Q: What surface does the 87-residue minibinder cover on its target, a SnoaL-like domain-containing protein from Actinomycetes?

Target sequence: MSEEIDLPAVLSELLFGDESTEPLETTLDRLITPTFVQRINGAVYDRVAYIPHVREMRQLVVGGGELTVLEQFSAGSTIAGRYLFRMVPAQGPGMTFESHLFARVEAGRIDRLVEVARQTEDGDFLSAS

Starting binder: HVLSPEEKKERDKEVRKLYWKLFNLKHQYYSAASQLRKSKSPEERKALRAKMKSLRKQIRQVLRRIEELLGNPGLFGWLYEVFKDVD

This is the structural model for those sequences.
């Protein structure tokens, strides 16, 4: 009950972190399980493939980025939400993605991410007024 | 050859499309890599290797196009090594 993770903070650390302060493999051991699996837009891959994906993403967006929570709900070991990712590559225009995802948490670490993401533009969202 | 505001807007729109394509191609590549590690079928393994080779080529083509549009041929040097043709 009291071991819920701060999913937005975890996702931000994974995508926008820096290996100069902690080796990526050590970070992943804290944040995801050995059996971690991600499904995104129909592509399914495991922890072994996730490592180079994260390393490459961090290098592509060295200009930084931010994550905005549009909606989030937790029930038991599941966190479901809708998030806006703004990513700034080293060169070129910023990019925005909207992600709808379900995360399964096991012992304070993410064991499964299932998501659908689309590229979008700023202001292309249902606003919460 | 300074781009007008309109030309820059169109260039940036195309670059964003290419980055999105790159991200999706990378997801497909790592999905194929995960399947290959688990596969016991010689026919499936051959198909997955061919798929990964095709994806590496498409990724390199997308990277080159982004570099061309941004005028920076060295932008992705490290990433070409990740997706180089190993066959």
């Amino acid at each position: 009950m009291s071991e819920e993770i701060d999913l937005p903070a975890v996702l931000s650390e994974l995508l926008f972190g820096d290996e100069s302060t902690e080796p990526l493999e050590t970070t992943l051991d804290r944040l995801i399980t050995p059996t971690f699996v991600q499904r995104i837009n129909g592509a399914v891959y495991d922890r072994v493939a996730y490592i180079p994906h994260v390393r490459e993403m961090r290098q592509l967006v060295v200009g930084g980025g931010e994550l905005t929570v549009l909606e989030q709900f937790s029930a038991g070991s599941t966190i479901a939400g809708r998030y806006l990712f703004r990513m700034v590559p080293a060169q070129g225009p910023g990019m925005t993605f909207e992600s709808h995802l379900f995360a399964r948490v096991e012992a304070g670490r993410i064991d499964r991410l299932v998501e659908v993401a689309r590229q979008t533009e700023d202001g292309d969202f249902l606003s919460a007024s | 050859h300074v781009l007008s505001p309109e030309e820059k807007k169109e260039r940036d729109k195309e670059v964003r499309k290419l980055y999105w394509k790159l991200f999706n191609l990378k997801h497909q590549y790592y999905s194929a890599a995960s399947q290959l590690r688990k596969s016991k079928s010689p026919e499936e393994r051959k198909a997955l290797r061919a798929k990964m080779k095709s994806l590496r080529k498409q990724i390199r083509q997308v990277l080159r196009r982004i570099e061309e549009l941004l005028g920076n041929p060295g932008l992705f040097g490290w990433l070409y090594e990740v997706f180089k043709d190993v066959d």

A: It covers the target's helical stretch from V48 to L60, strands bearing Y45, M95 and F97, and the loop around Q91. The binder's first helix runs across this surface, while its third lies near target E56 and L60. All structures and effects on binding here are a model's predictions, not measurements.

Q: Is Y19L+L75N an upgrade over the starting design?

A: No, it is predicted to be a sideways move. In the binder's first helix, Y19 rests against target P89 and M95 and hydrogen-bonds to the Q91 backbone; leucine keeps only the M95 contact. In the third helix, L75 leans on target Q91, whereas asparagine just grazes A90 and Q91. These loop contacts seem dispensable, and the starting design stays.

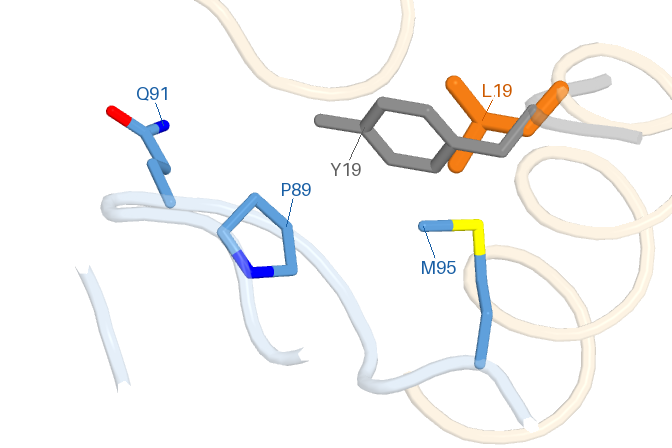
Y19L beside target P89, Q91 and M95, with the old side chain gray, the new one orange and target residues blue. Dashes in these pictures mark polar contacts in a single prediction; the text follows the consensus of the predictions, so the two can differ.

Q: Does K26R+L70A gain affinity?

A: No, predicted affinity drops sharply, and the binder cannot be placed reliably. Its first-helix K26 normally forms a salt bridge with target E56, while L70, in the second helix, touches Q91 and G92. Arginine keeps the charge but is bulkier, and alanine removes hydrophobic surface. Either could be responsible.

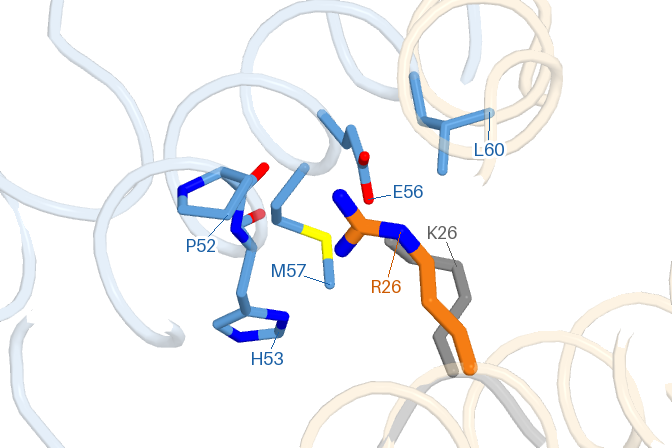
K26R near target H53, E56, M57 and L60, with the variant laid onto the earlier design's pose.

Q: How does K26N compare with the best design so far?

A: It falls far short in the predictions, again with no dependable binding pose. Asparagine is uncharged and too short to reach as lysine does toward target E56. Since this substitution stands alone, it shows that the design depends on binder K26.

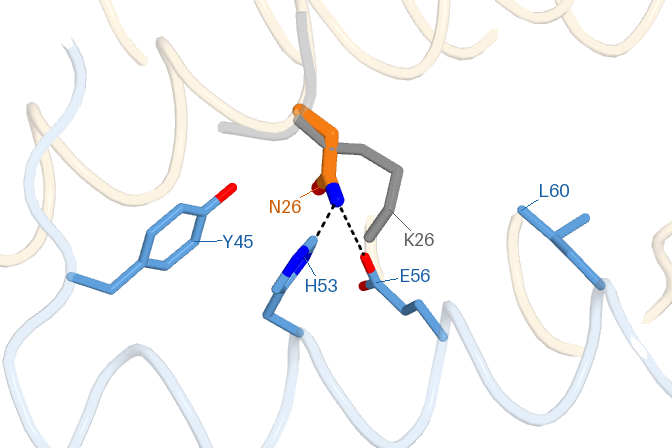
K26N with target Y45, H53, E56 and L60.

Q: Would V82R be worth keeping?

A: Yes, predicted binding improves. Valine, in the binder's third helix, only brushes target E56. Arginine has the length and positive charge to form a salt bridge with it, which probably explains the gain. This variant becomes the best design so far.

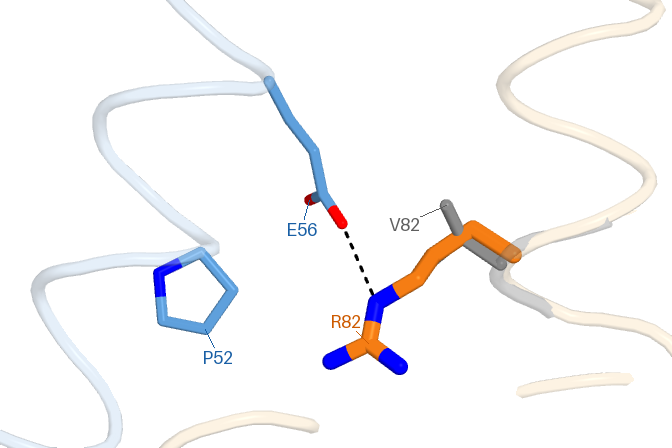
V82R beside target P52 and E56.

Q: Is K26Y+Y30S an upgrade?

A: No, it is a large predicted downgrade. Tyrosine at binder position 26 meets target H53 and hydrogen-bonds to E56, but cannot make a salt bridge. One turn along, binder Y30 spreads over target Y45, A49, P52, H53 and E56, while serine reaches only Y45. Losing the charge, the broad ring contact or both could account for it.

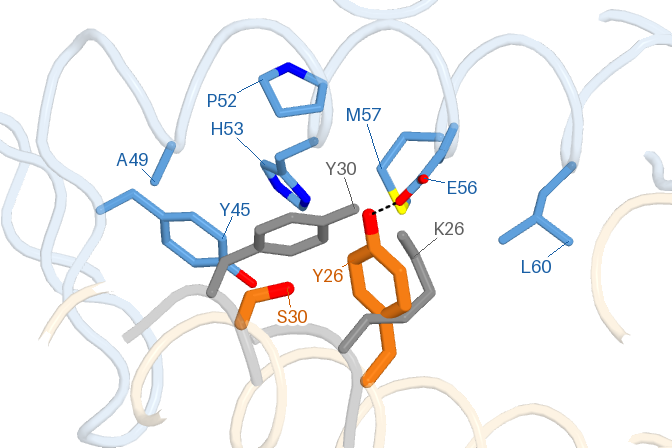
K26Y+Y30S among target Y45, A49, P52, H53 and E56.

Q: Does R82L raise affinity?

A: No, it lowers predicted affinity. Leucine at this third-helix position loses the salt bridge to target E56 and makes no lasting contact of its own. With valine also inferior, arginine's charge and reach look more useful here than hydrophobic bulk.

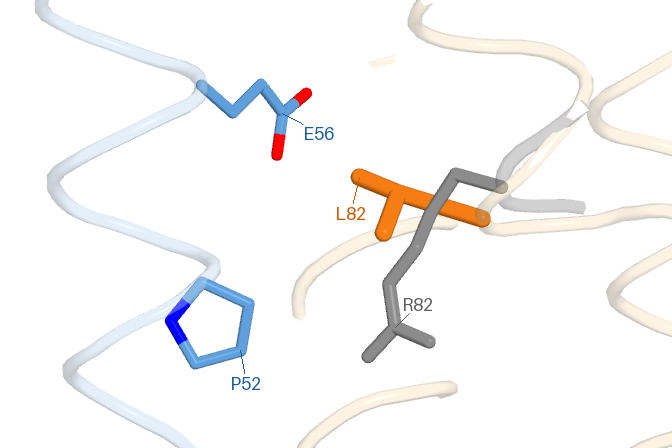
R82L beside target P52 and E56.

Q: How does Y30Q measure up against the best design so far?

A: It matches it closely in predicted affinity. Glutamine gives up tyrosine's contacts with the target helix, but stays against Y45, meets A43 and hydrogen-bonds to the V44 backbone. Binder H27 and S34 also gain contacts with that strand. The new interactions may offset the lost ones, but with no net gain Y30 stays.

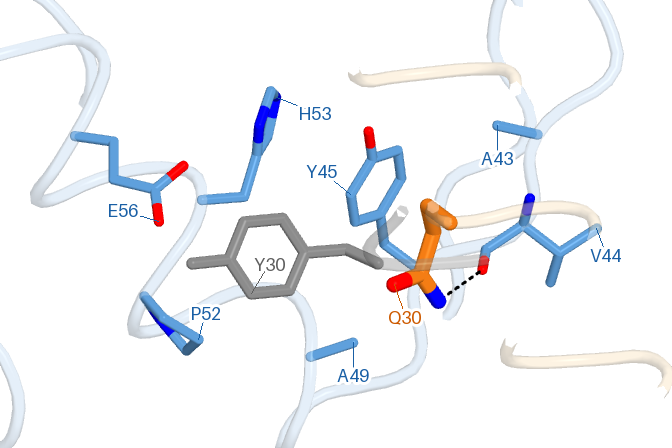
Y30Q with target A43, V44, Y45, P52, H53 and E56.

Q: Would adopting R37E help binding?

A: Not especially; predicted binding barely changes. Binder R37, toward the end of the first helix, pairs with target D46 and touches V48. Glutamate reverses the charge and has no persistent target contact. This peripheral salt bridge apparently contributes little, perhaps because it is exposed to water. The substitution is not carried forward.

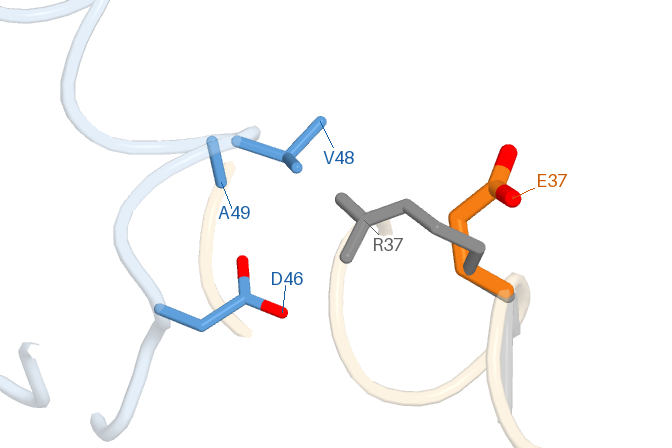
R37E near target D46, V48 and A49.

Q: Is N24Q+S34D an upgrade?

A: Yes, it is a predicted upgrade, and becomes the best design so far. Both positions lie in the binder's first helix. Q24 keeps asparagine's hydrogen bond to target N41. D34 keeps serine's contact with target Y45 and its hydrogen bond to the D46 backbone, but loses the bond to the D46 side chain and puts like charges close together. These contacts do not explain the gain, and neither substitution can be credited alone.

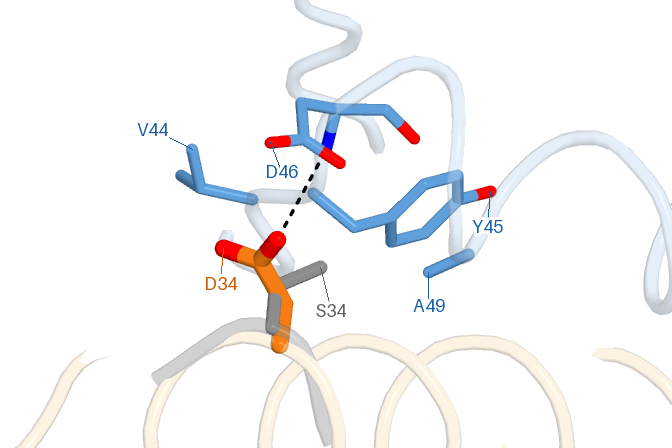
S34D beside target V44, Y45, D46 and A49.

Q: Is K26T a gain-of-affinity substitution?

A: No, predicted affinity falls steeply, and no trustworthy pose emerges. In the best design so far, binder K26 lays its hydrocarbon stem along target H53, M57 and L60 while its charged tip meets E56. Short, branched, neutral threonine is poorly suited to either job.

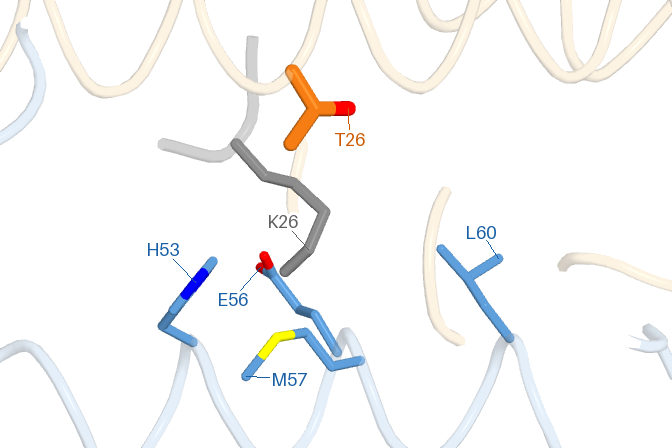
K26T with target H53, E56, M57 and L60.

Q: How does L22S+F83K compare?

A: It is predicted to bind far less well. Binder L22, in the first helix, touches target L60, and F83, in the third, lies against E56. Neither polar replacement holds a target contact, even though lysine could in principle pair with E56. Binder K26 also loses its salt bridge, so one or both hydrophobic residues may help position it.

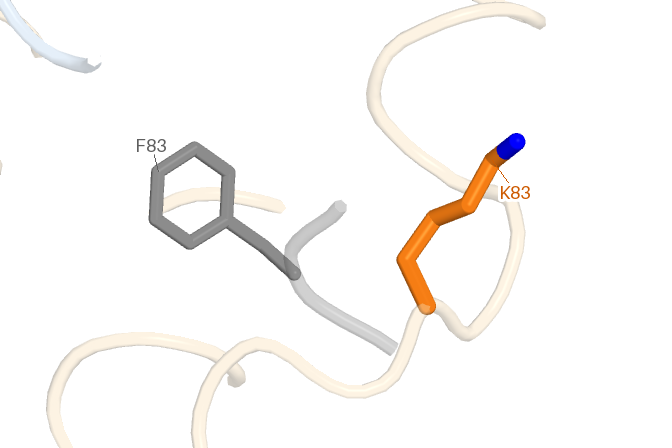
F83K, with the old binder laid onto the new pose and no target residue close enough to be drawn.

Q: Would Y19Q+W78R be worth adopting?

A: No, predicted binding declines greatly. Binder Q19 keeps only the contact with target M95. In the third helix, W78 covers target E56, Q59 and L60, whereas arginine scarcely reaches Q59. Leucine at 19 shed the same contacts in a variant that held up, so suspicion falls on losing the broad tryptophan ring, although glutamine's polarity could also hurt.

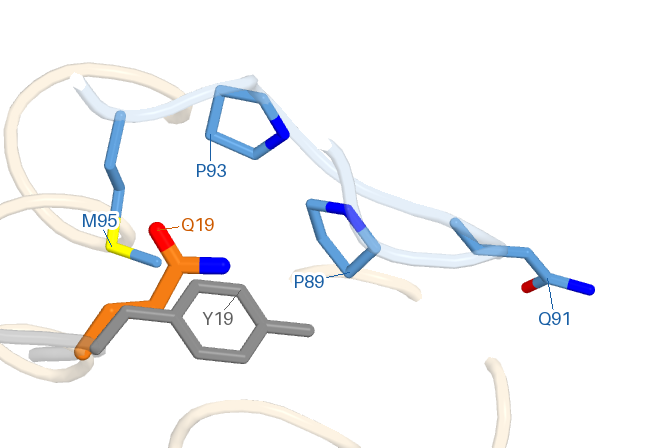
Y19Q near target P89, Q91, P93 and M95.

Q: Is K26R+D34A an upgrade?

A: No, the model makes it a major downgrade and finds no convincing pose. Alanine strips binder position 34 of most of the side chain lying against target Y45, while arginine puts a wider group where lysine fits among H53, E56, M57 and L60. Both variants containing K26R fare badly, suggesting that charge alone is insufficient, but each carries another substitution.

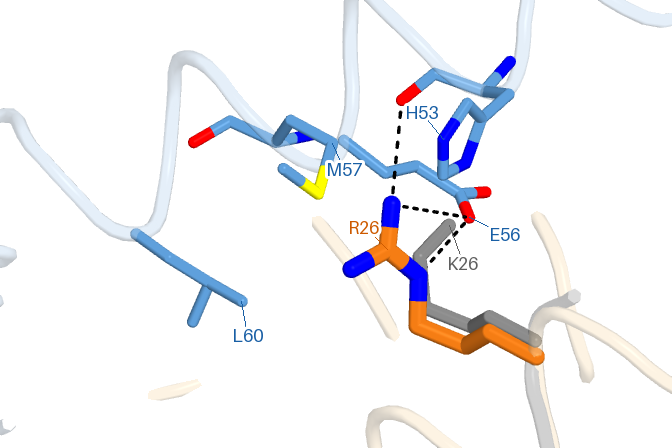
K26R among target H53, E56, M57 and L60.

Q: Does Y30Q+W78H gain affinity?

A: No, computed affinity goes down. Binder Q30 again turns to the target strand at A43, V44 and Y45. H78 touches and hydrogen-bonds to target Q59, but lacks tryptophan's contacts with E56 and L60. Y30Q alone made little difference in an earlier design, so the smaller ring at 78 is the likelier cause, though both substitutions withdraw contacts from E56.

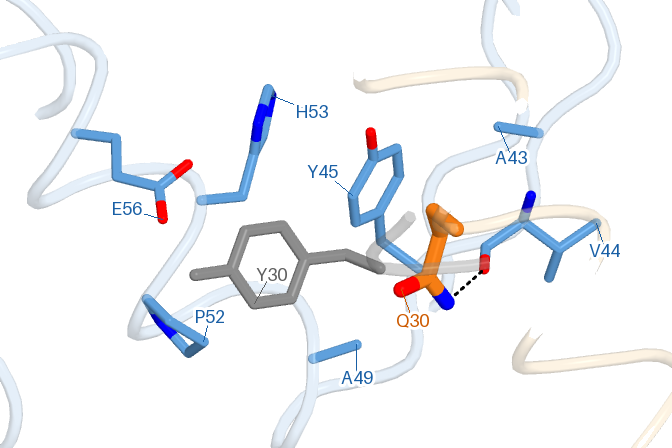
Y30Q with target A43, V44, Y45, P52, H53 and E56.

Q: Where does H27R+D34M stand against the best design so far?

A: The two are predicted to be about level. In the binder's first helix, R27 stays against target I40 and touches Y45, but loses histidine's hydrogen bond to Y45 and its H53 contact. M34 lies along target V44, Y45 and D46, removing both the like-charge pairing and a backbone hydrogen bond. Gains and losses may cancel, and the pair is not kept.

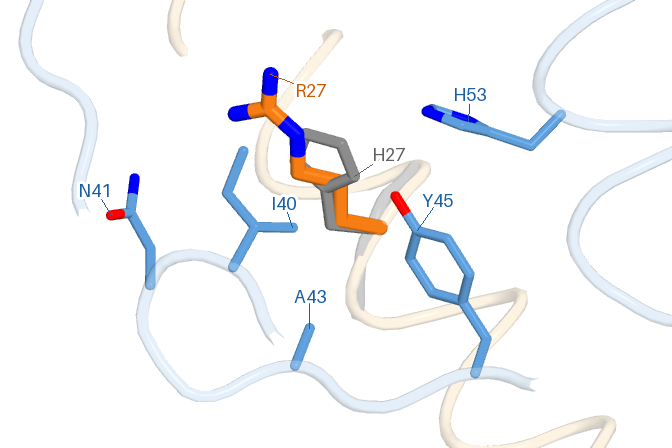
H27R near target I40, N41, A43, Y45 and H53.

Q: Would Y30I be worth keeping?

A: No, predicted binding declines severely. Isoleucine at binder position 30 still touches target Y45 and A49, but loses P52, H53 and the hydrogen bond to E56. Binder Y19 and Q24 lose hydrogen bonds too. Since glutamine is tolerated, the position seems to want reach and a hydrogen-bonding tip, which this branched hydrophobic residue lacks.

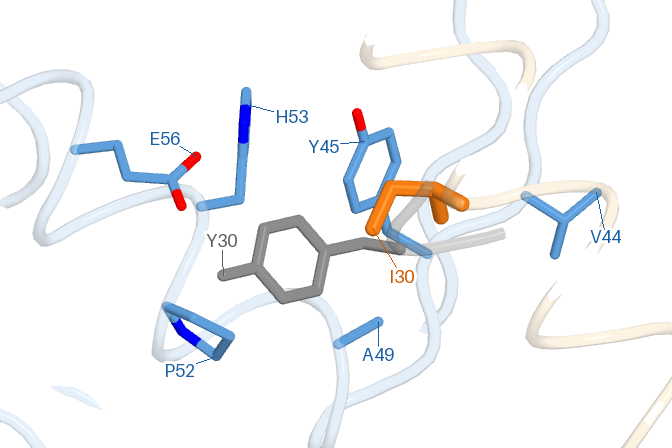
Y30I with target Y45, A49, P52, H53 and E56.

Q: Is K38Q+L75Y an upgrade?

A: No, it is a predicted downgrade. Binder K38, late in the first helix, forms a salt bridge with target D46, which glutamine hardly reaches, and binder D34 also loses its bond to the D46 backbone. Third-helix Y75 keeps the target Q91 contact and adds A90. The lysine may offset the neighboring negative charges of D34 and D46, but the tyrosine cannot be ruled out as the cause.

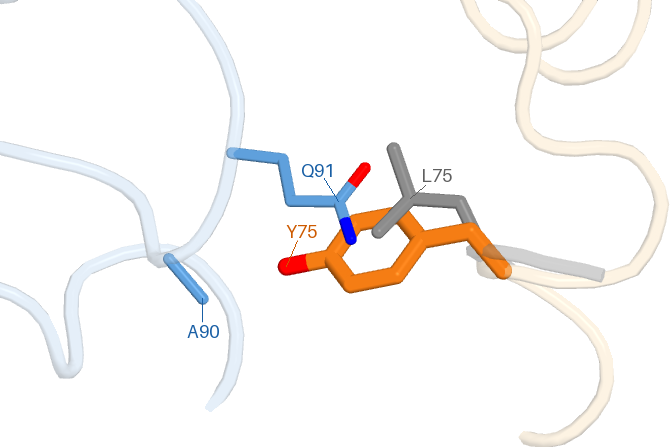
L75Y beside target A90 and Q91.

Q: Which design comes out best overall?

A: The one carrying N24Q+S34D+V82R, which has a confidently modelled interface and is predicted to bind better than the start.

Final binder: HVLSPEEKKERDKEVRKLYWKLFQLKHQYYSAADQLRKSKSPEERKALRAKMKSLRKQIRQVLRRIEELLGNPGLFGWLYERFKDVD

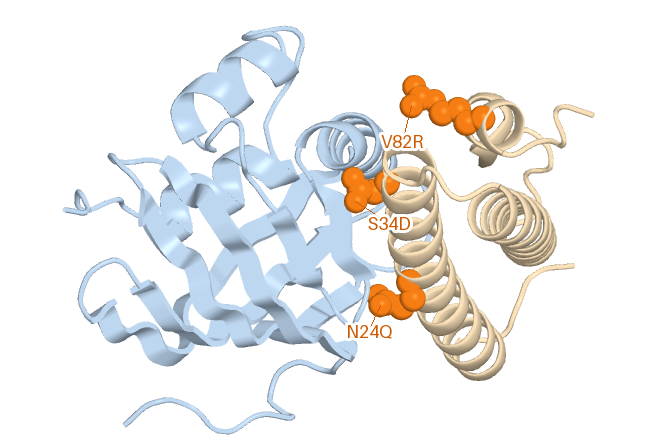
The whole final complex, with the target pale blue, the binder pale orange and the side chains that differ from the start as orange spheres.

Q: What does this target want from a binder?

A: The predictions favor building around target E56 and its helical neighbors: lysine at binder position 26, with its stem against H53, M57 and L60, and arginine at 82 for another salt bridge. Position 30 favors a long side chain that can hydrogen-bond, tyrosine or glutamine. Paired substitutions suggest keeping W78, L22 and F83 large and hydrophobic. Binder W20 and F23 cover the target strands around F97, though their importance is untested.

Q24 with D34 is favored as a pair, perhaps supported by K38 near target D46. There seems to be more freedom at binder position 37 and, judging from pairs, at 19, 27, 34 and 75. The predictions argue against replacing K26, especially with short neutral residues, against isoleucine at 30 or valine and leucine at 82, and against swapping the hydrophobic cover around target E56 and L60 for polar side chains.